# Successive changes to a nanobody against a bacterial protein-tyrosine-phosphatase

The target is a protein-tyrosine-phosphatase from Bacteroidales, possibly a single domain of a longer protein. Enzymes of this family remove phosphate groups from tyrosine side chains. The binder is a nanobody, a single antibody domain that contacts its target mainly through three loops, CDR1, CDR2 and CDR3, carried on a framework. Both chains are numbered sequentially from their first residue.

Target sequence: MKRVVFVCTGNACRSPFAECVLRTLLEREGIQDVEVCSMGTLSWGQNPRDEVMTRVASEMGYRMTGETAPLNHRPLSAADRIIVFTRGHRDAVTRVLGYNYWDRIILFDQWAFGTDTEVEDPNFQSEAVYRRVARHIEEGCRRKLHEFR

Starting nanobody sequence: EVQLVESGGGLVQPGGSLRLSCAASGRTAYLYSVAWFRQAPGQEREFVAGISFLDDSTLYADSVRGRFTNSRDNSKNTLYLQMNSLRAEDTAVYYCAAVHVYYGTVPLDPDDYNYWGQGTLVTVSS

Here is the predicted structure of the unmutated complex.
Amino acid sequence: MKRVVFVCTGNACRSPFAECVLRTLLEREGIQDVEVCSMGTLSWGQNPRDEVMTRVASEMGYRMTGETAPLNHRPLSAADRIIVFTRGHRDAVTRVLGYNYWDRIILFDQWAFGTDTEVEDPNFQSEAVYRRVARHIEEGCRRKLHEFR
Amino acid sequence: EVQLVESGGGLVQPGGSLRLSCAASGRTAYLYSVAWFRQAPGQEREFVAGISFLDDSTLYADSVRGRFTNSRDNSKNTLYLQMNSLRAEDTAVYYCAAVHVYYGTVPLDPDDYNYWGQGTLVTVSS
Repeated sequence: MKRVVFVCTGNACRSPFAECVLRTLLEREGIQDVEVCSMGTLSWGQNPRDEVMTRVASEMGYRMTGETAPLNHRPLSAADRIIVFTRGHRDAVTRVLGYNYWDRIILFDQWAFGTDTEVEDPNFQSEAVYRRVARHIEEGCRRKLHEFR
Repeated sequence: EVQLVESGGGLVQPGGSLRLSCAASGRTAYLYSVAWFRQAPGQEREFVAGISFLDDSTLYADSVRGRFTNSRDNSKNTLYLQMNSLRAEDTAVYYCAAVHVYYGTVPLDPDDYNYWGQGTLVTVSS
């Protein structure tokens, strides 16, 4: 069982969207033995997902579900890949796991596109920003789907 | 939108204890800090205690350090203020406030806070 964890700040927008996208794409390809989940770096969890991103996901053919969850050492330490959207997220995961796990942590844009860029936070911004971020994440997940074959 | 509802205020004797609750609901996923402020009659609101959700750091006003303790229950989206060794000068309306903008630390200035509860009265009197 390969384990992939997406991490963003609130676990309401970027990471749960990436989770539902990658999970859905894997299911459509018949790829089994891959578990996808997501977490947030803020310690306050069990909040609803972002309403705008949930709607955008639905329009794009994905179903974003569940509640926000803070970082949890056990599932993080069991992950084969931890994908973060900013360097701040990487720092937060490193504080939980220690630097012995650093080679499992990669920026989304580095993982998906080979670029040294961060994925912007759409929270409290226009719906156009949400849609741009969603399309970017979906494209990245599609590009990297082959990694799980 | 975020709603904050304080509870747990009341009348207590000097030296007594009280626990305040702040229940948060609505768009709570991006709250960076929550803090307690208090306002006595004729005075400005003053910072009492706060917590950052980025690193779980806590900050206390000098007047309450050692007597008041923040805590939280993430499963209920609720923060608590445990107030021990209460004094007459602790008499005030206590407000819960939250911020959704990154400040790096718990802000001390009430004007930096985006959301406010309606307050709960604490009276310390014999």

The site is built mostly from target loops. One runs from Thr41 to Asp50 and includes Leu42, Ser43, Trp44 and Asn47. Around it lie Thr9, Gly10 and Ala12, then Thr68 and Pro70, and then Asp121, Asn123 and Phe124. Two helices contribute Arg95 and Tyr130. The surface therefore offers greasy and aromatic patches beside polar groups and the acids Asp50 and Asp121.

In the starting design, CDR1 spans much of this surface. Arg27 forms a salt bridge with target Asp50, and Tyr30 reaches Asp121 and Asn123. In CDR2, Phe53 packs against target Leu42 and Trp44, while Asp56 hydrogen-bonds to Ser43. His100 of CDR3 rests on Phe124.

The structures are computer models, and each effect on binding is a prediction scored from those models, not a measurement. Each candidate below is compared with the best design so far, called the parent.

Candidate 1. The changes are Tyr32 to Asn in CDR1 and Leu54 to Thr in CDR2. Predicted affinity stays about the same, and the parent is kept. In the parent, Tyr32 packs on target Thr9 and Leu42, and Leu54 also packs on Leu42. Asn32 keeps only a marginal contact with Leu42, and Thr54 lies at the edge of Thr41, Leu42 and Arg95. Two greasy contacts are thus reduced without a clear predicted cost, which the contacts alone do not explain.

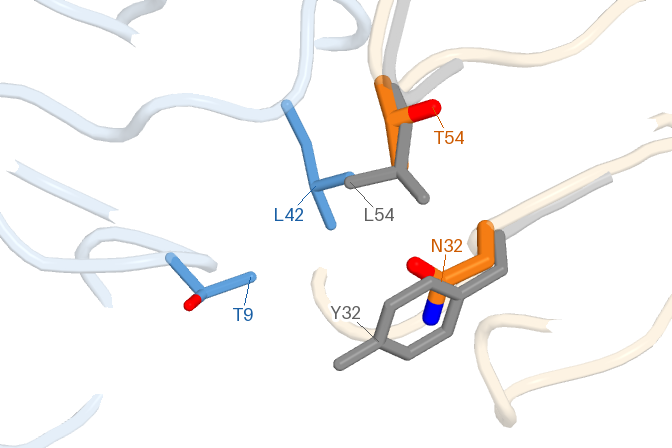
Close-up of Tyr32 to Asn and Leu54 to Thr with target residues Thr9 and Leu42; the old side chains are gray, the new ones orange and the target's residues blue. Here and below, any dashes link polar atoms that lie close in one sampled model; the text counts only contacts that most of the models share.

Candidate 2. Here Ser52 in CDR2 becomes Asp, and His100 in CDR3 becomes Arg. The calculation finds no real difference, so the parent stays. Residue 52 has no lasting contact with the target before or after the change. At position 100, both His and Arg pack on target Phe124, and framework residue Arg72 additionally packs on Trp44. The preserved contact with Phe124 probably accounts for the neutral result, since a flat, polar Arg side chain can cover an aromatic ring much as His does.

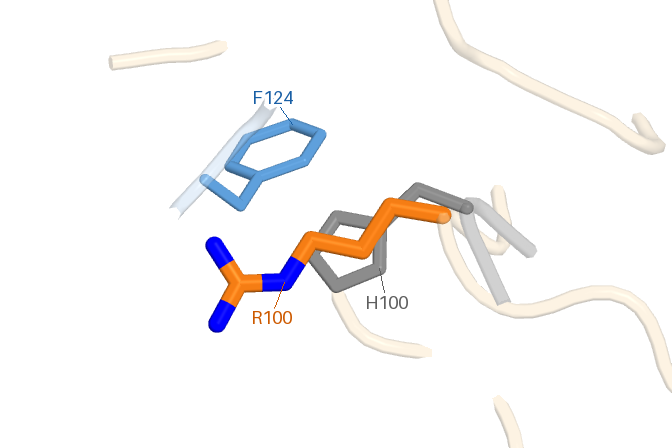
Close-up of His100 to Arg with target residue Phe124.

Candidate 3. Gly26 at the start of CDR1 is changed to Ile, and Asp56 in CDR2 to Gln. Predicted affinity decreases sharply, and the parent is retained. Gly26 only grazes target Pro48, whereas Asp56 hydrogen-bonds to Ser43. The variant's modelled placement is too uncertain for its new contacts to be read. A plausible reason is bulk: Ile puts a branched side chain where Gly has none. The change at Asp56 may contribute as well, and the two effects cannot be separated.

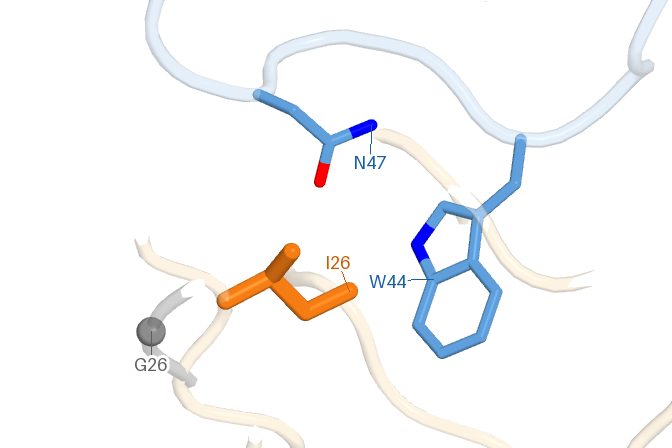
Close-up of Gly26 to Ile, with the variant laid onto the earlier design's pose, and target residues Trp44 and Asn47.

Candidate 4. Two CDR2 residues change, Phe53 to Thr and Asp56 to Asn. The pair is disfavored by the calculation, and the parent remains in place. Phe53 packs on target Leu42 and Trp44, and its backbone hydrogen-bonds to Ser43. Asp56 also hydrogen-bonds to Ser43. No dependable contacts can be assigned to either new side chain. Thr is small and partly polar, so it probably cannot replace the greasy surface of Phe, although the loss of charge at position 56 could also matter.

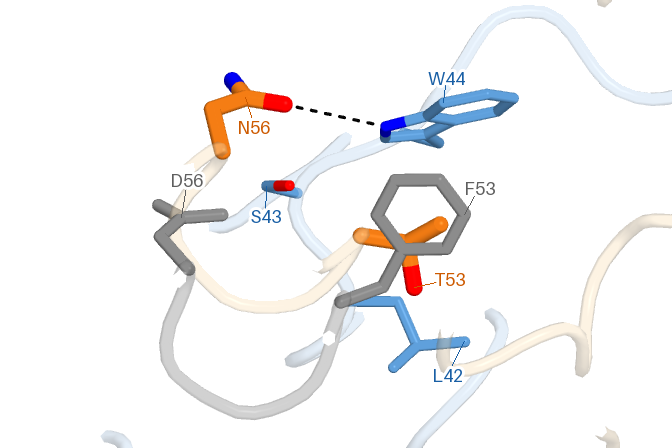
Close-up of Phe53 to Thr and Asp56 to Asn with target residues Leu42, Ser43 and Trp44.

Candidate 5. Thr28 in CDR1 is replaced by Ser, and Phe53 in CDR2 by Leu. The modelled effect is negative, and the parent is carried forward. Thr28 hydrogen-bonds to target Asn47, and Ser retains the hydroxyl group that could do the same. Phe53 is the residue set against Leu42 and Trp44. Leu is still greasy but lacks an aromatic ring, which may suit Trp44 less well. The new contacts are not reliably modelled, so this remains an inference.

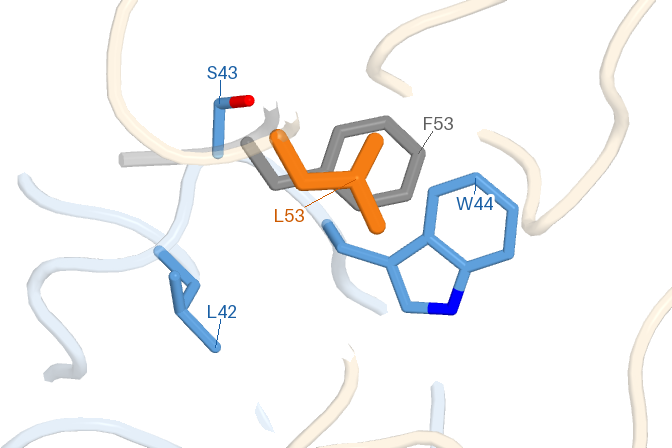
Close-up of Phe53 to Leu with target residues Leu42, Ser43 and Trp44.

Candidate 6. Both changes are in CDR1: Ala29 to Gly and Leu31 to Phe. The calculation predicts weaker binding, and the parent does not change. Ala29 packs on target Asn47, while Leu31 makes only slight contact with Leu42 and Trp44. Gly removes the one methyl group Ala has to offer Asn47, and it also makes the chain more flexible, which may explain the loss. The part played by Phe31 is unknown, because the pose of the variant is unclear.

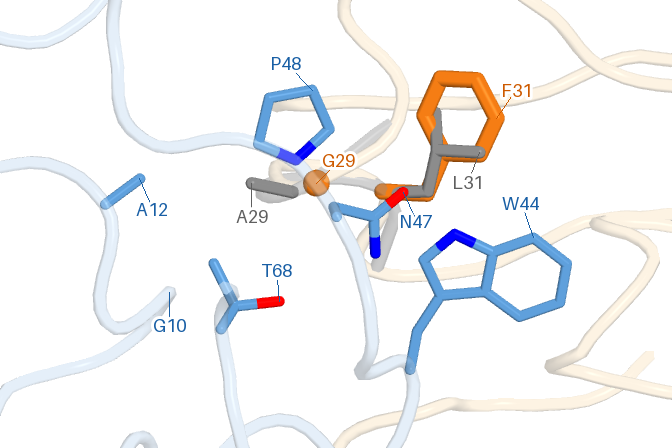
Close-up of Ala29 to Gly and Leu31 to Phe with target residues Gly10, Ala12, Trp44, Asn47, Pro48 and Thr68.

Candidate 7. Tyr30 in CDR1 becomes Gln, and Val101 in CDR3 becomes Thr. Predicted affinity increases, and this design becomes the new parent. Tyr30 packs on target Gly10, Asp121 and Asn123 and hydrogen-bonds to Asp121. Gln30 makes hydrogen bonds to both Asp121 and Asn123 and still packs on Asn123. Residue 101 has no lasting contact in either form. A polar amide plausibly suits this polar pair of target residues, but Thr101 is not tested separately and may have a share in the gain.

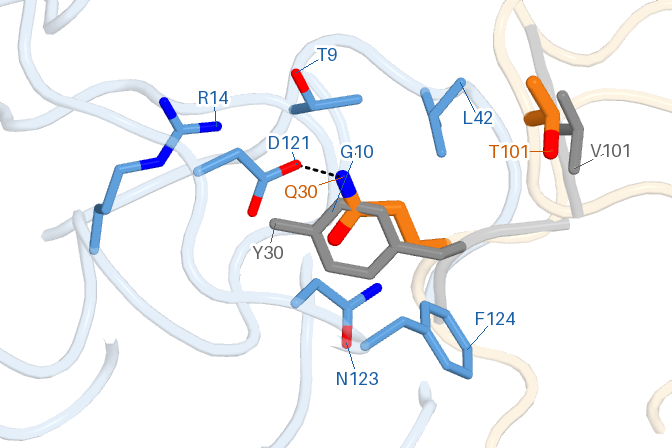
Close-up of Tyr30 to Gln and Val101 to Thr with target residues Thr9, Gly10, Arg14, Leu42, Asp121, Asn123 and Phe124.

Candidate 8. On the new parent, Thr28 is changed to Tyr and Phe53 also to Tyr. The predicted effect is strongly negative, and the parent is kept. Thr28 hydrogen-bonds to target Asn47, and Phe53 packs on Leu42 and Trp44. The modelled position of the variant is too doubtful to show what replaces these contacts. Tyr28 is much larger than Thr, and Tyr53 adds a polar hydroxyl to a side chain in greasy surroundings. Either could be responsible.

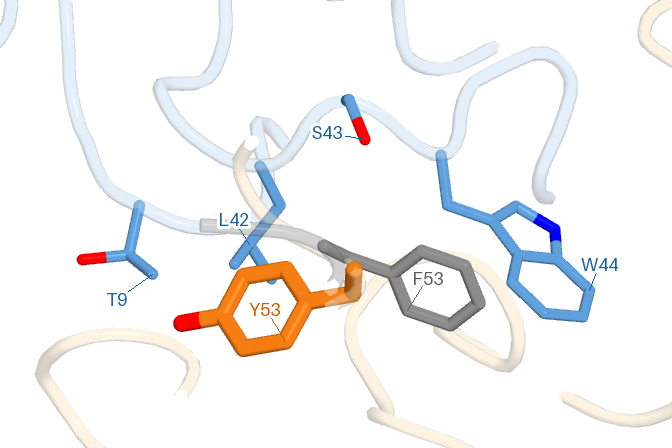
Close-up of Phe53 to Tyr, with the variant laid onto the earlier design's pose, and target residues Thr9, Leu42, Ser43 and Trp44.

Candidate 9. Ala29 changes to Thr and its near neighbor Leu31 to Met. This combination is predicted to weaken binding greatly, so the parent stands. Ala29 packs on target Asn47, and Leu31 only skims Leu42. Thr is bulkier than Ala and branched, and there may be little room for it against Asn47. Met31 remains greasy, which makes it a less obvious cause, but the variant has no trustworthy contacts that would settle the matter.

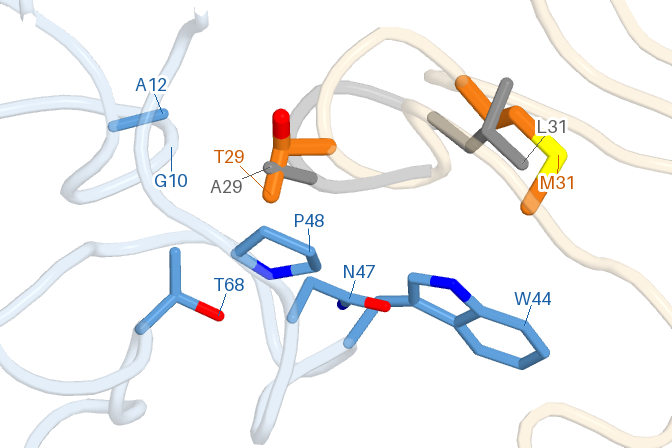
Close-up of Ala29 to Thr and Leu31 to Met with target residues Gly10, Ala12, Trp44, Asn47, Pro48 and Thr68.

Candidate 10. The same two positions change again, this time Ala29 to Arg and Leu31 to Val. Predicted affinity falls steeply, and the parent is unchanged. Arg is long and charged where Ala is small and sits directly on target Asn47, so size is again a likely difficulty. Val31 is a little shorter than Leu, whose contact with Leu42 is already slight. The variant's own contacts cannot be stated with confidence.

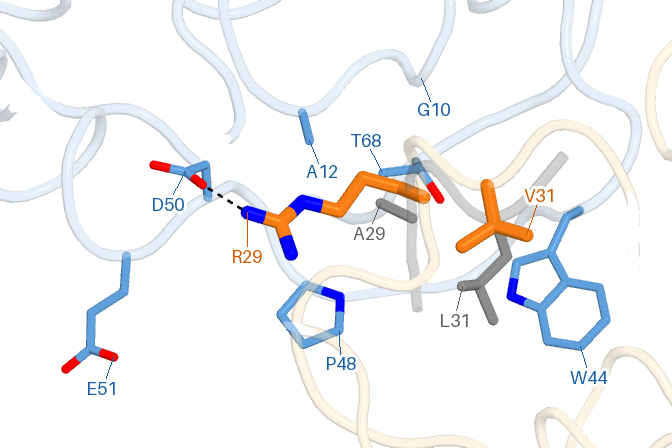
Close-up of Ala29 to Arg and Leu31 to Val with target residues Gly10, Ala12, Trp44, Pro48, Asp50, Glu51 and Thr68.

Candidate 11. Tyr32 in CDR1 becomes Glu, and Phe53 in CDR2 becomes Tyr. The calculation strongly disfavors the pair, and the parent is retained. Tyr32 packs on target Thr9 and Leu42, and Phe53 on Leu42 and Trp44. Glu would bring a negative charge toward greasy Leu42, a poor match on general grounds. Tyr53 may add to the penalty, and the uncertain model does not divide the effect between them.

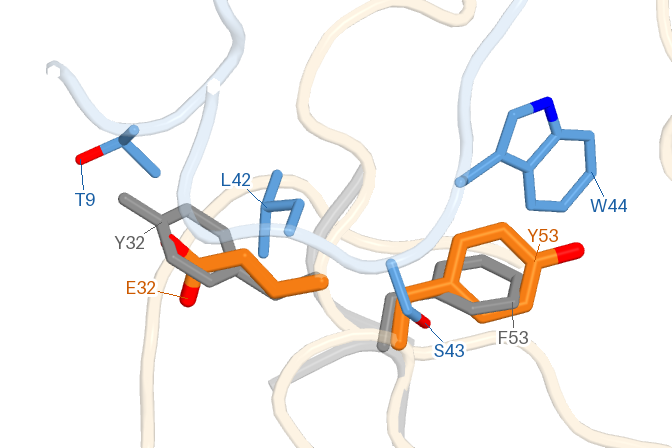
Close-up of Phe53 to Tyr and Tyr32 to Glu, with the variant laid onto the earlier design's pose, and target residues Thr9, Leu42, Ser43 and Trp44.

Candidate 12. Arg27 is changed to Lys and Leu31 to Phe, both in CDR1. The pair is predicted to strengthen binding, and the design becomes the parent. Lys27 reproduces the contacts of Arg27: the salt bridge with target Asp50, hydrogen bonds to Asn123 and Tyr130, and packing on Phe124. Leu31 barely meets Leu42, whereas Phe31 packs on Trp44. The backbone of Thr28 also gains a hydrogen bond to Trp44, while Ala24, Arg72 and Asn77 each lose a contact. The new aromatic packing is a likely source of the gain, though Lys27 is not excluded.

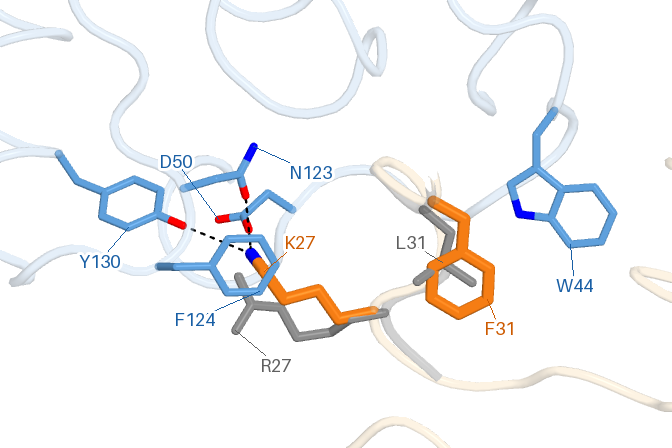
Close-up of Arg27 to Lys and Leu31 to Phe with target residues Trp44, Asp50, Asn123, Phe124 and Tyr130.

Candidate 13. In CDR2, Leu54 becomes Phe and Thr58 becomes Glu. The predicted effect is positive, and this design replaces the parent. The contacts offer little explanation. Leu54 packs on target Leu42, but Phe54 only brushes Thr41, Leu42 and Arg95, and residue 58 has no steady contact as either Thr or Glu. The improvement therefore belongs to the pair, with its cause left open.

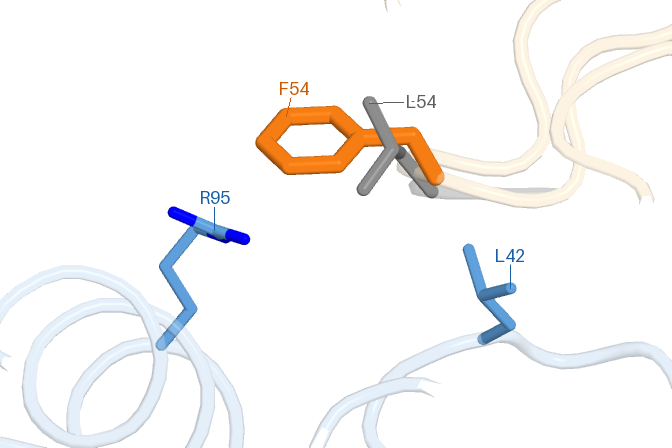
Close-up of Leu54 to Phe with target residues Leu42 and Arg95.

Candidate 14. Asp56 in CDR2 is replaced by Leu, and Tyr115 in CDR3 by Phe. Predicted affinity drops by a large margin, and the parent is kept. Asp56 hydrogen-bonds to target Ser43, but Leu56 merely touches it. Phe115 packs on Phe124, which Tyr115 scarcely contacts, and Gln30 gains packing on Thr9. Against this, Phe53 loses its packing on Leu42, Arg72 its hydrogen bond to Ser43, and Ser75 a backbone hydrogen bond to Gln46. The likeliest reason is that a greasy Leu cannot hydrogen-bond to Ser43 through its side chain.

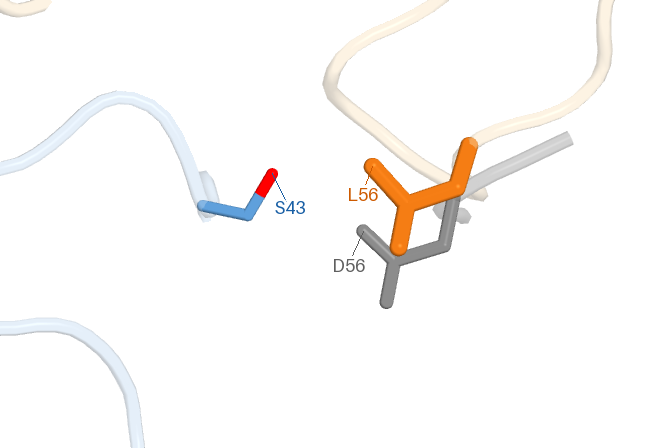
Close-up of Asp56 to Leu with target residue Ser43.

Candidate 15. Phe31 returns to Leu, and Tyr32 becomes Phe. The calculation predicts a loss of affinity, and the parent stays. Phe31 packs on target Trp44, whereas Leu31 again has only a faint contact with Leu42. Phe32 packs on Thr9 and Leu42, so contact at that position is not lost. The result fits a useful aromatic contact between residue 31 and Trp44, but the loss of the Tyr32 hydroxyl could also play a part.

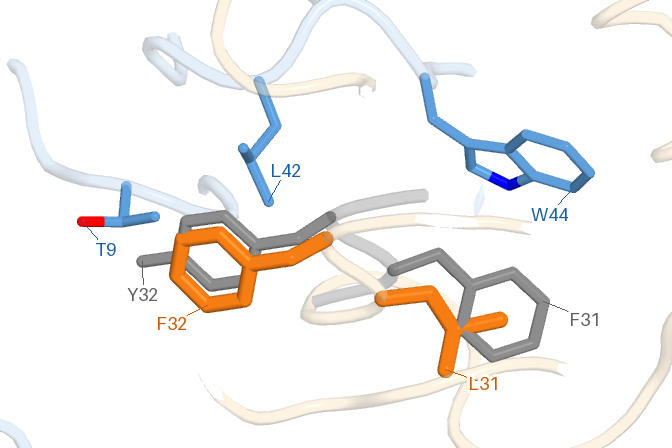
Close-up of Tyr32 to Phe and Phe31 to Leu with target residues Thr9, Leu42 and Trp44.

Candidate 16. Phe54 returns to Leu, and Tyr102 in CDR3 becomes Asp. Predicted affinity is nearly unchanged, and the parent is retained. Leu54 recovers its packing on target Leu42, where Phe54 makes only marginal contact. Residue 102 has no lasting contact in either form. Phe54 thus shows no clear advantage over Leu here, although an effect of Asp102 could be masking one.

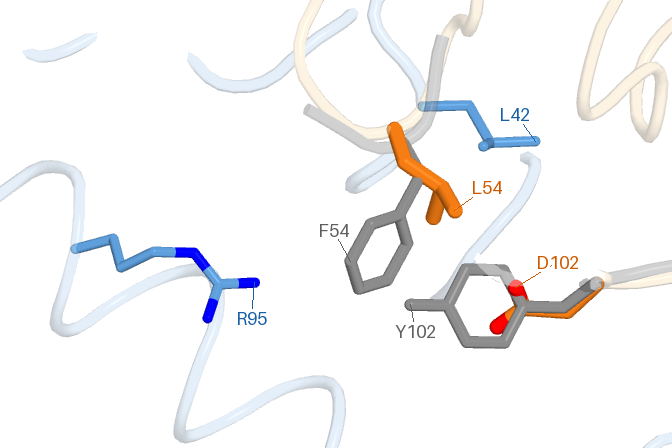
Close-up of Phe54 to Leu and Tyr102 to Asp with target residues Leu42 and Arg95.

The best design is therefore the one reached at candidate 13. It combines Arg27 to Lys, Tyr30 to Gln, Leu31 to Phe, Leu54 to Phe, Thr58 to Glu and Val101 to Thr. Its predicted affinity is far better than that of the starting design, and its modelled interface carries moderate confidence.

Final nanobody sequence: EVQLVESGGGLVQPGGSLRLSCAASGKTAQFYSVAWFRQAPGQEREFVAGISFFDDSELYADSVRGRFTNSRDNSKNTLYLQMNSLRAEDTAVYYCAAVHTYYGTVPLDPDDYNYWGQGTLVTVSS

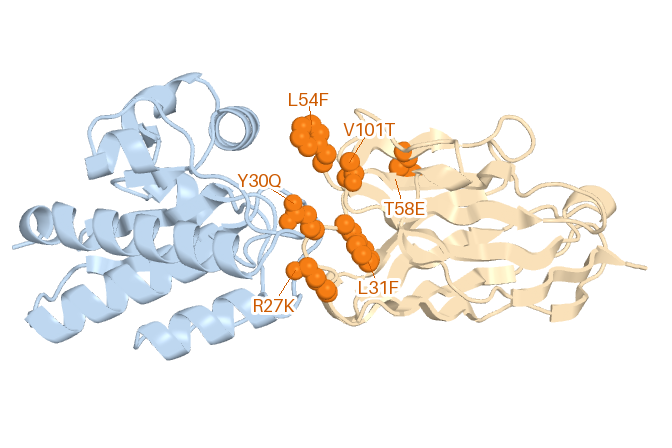
The whole final complex, with the target in pale blue, the binder in pale orange and the side chains that differ from the start shown as orange spheres.

What this target wants from a binder, as far as the predictions show, is a greasy, aromatic center surrounded by well-matched polar contacts. The center is target Leu42 and Trp44. The predictions favor Phe at binder position 53, since every design with Thr, Leu or Tyr there scores worse, though always alongside a second change. They also favor Phe at position 31, where it packs on Trp44, but its benefit is never isolated, and it does not rescue the design that has Gly at position 29.

Around this center, the predictions favor a positive side chain at position 27 to pair with target Asp50; Arg and Lys make the same contacts. Gln at position 30 suits Asp121 and Asn123. Asp at position 56 is best left alone, because designs with Gln, Asn or Leu there all score worse, again with partner changes. Position 29 appears to need Ala: Gly, Thr and Arg each accompany a loss. Bulk at position 26 is also a risk.

Other positions seem more tolerant or remain unresolved. His and Arg both cover Phe124 from position 100. At position 32, Asn appears in a neutral design, while Glu and Phe appear in worse ones, so its needs are unclear. Leu, Thr and Phe at position 54 are not clearly separated, and the contribution of Glu58 is unknown. The predictions thus favor keeping Phe53, Asp56 and Ala29 fixed, and testing the uncertain changes one at a time.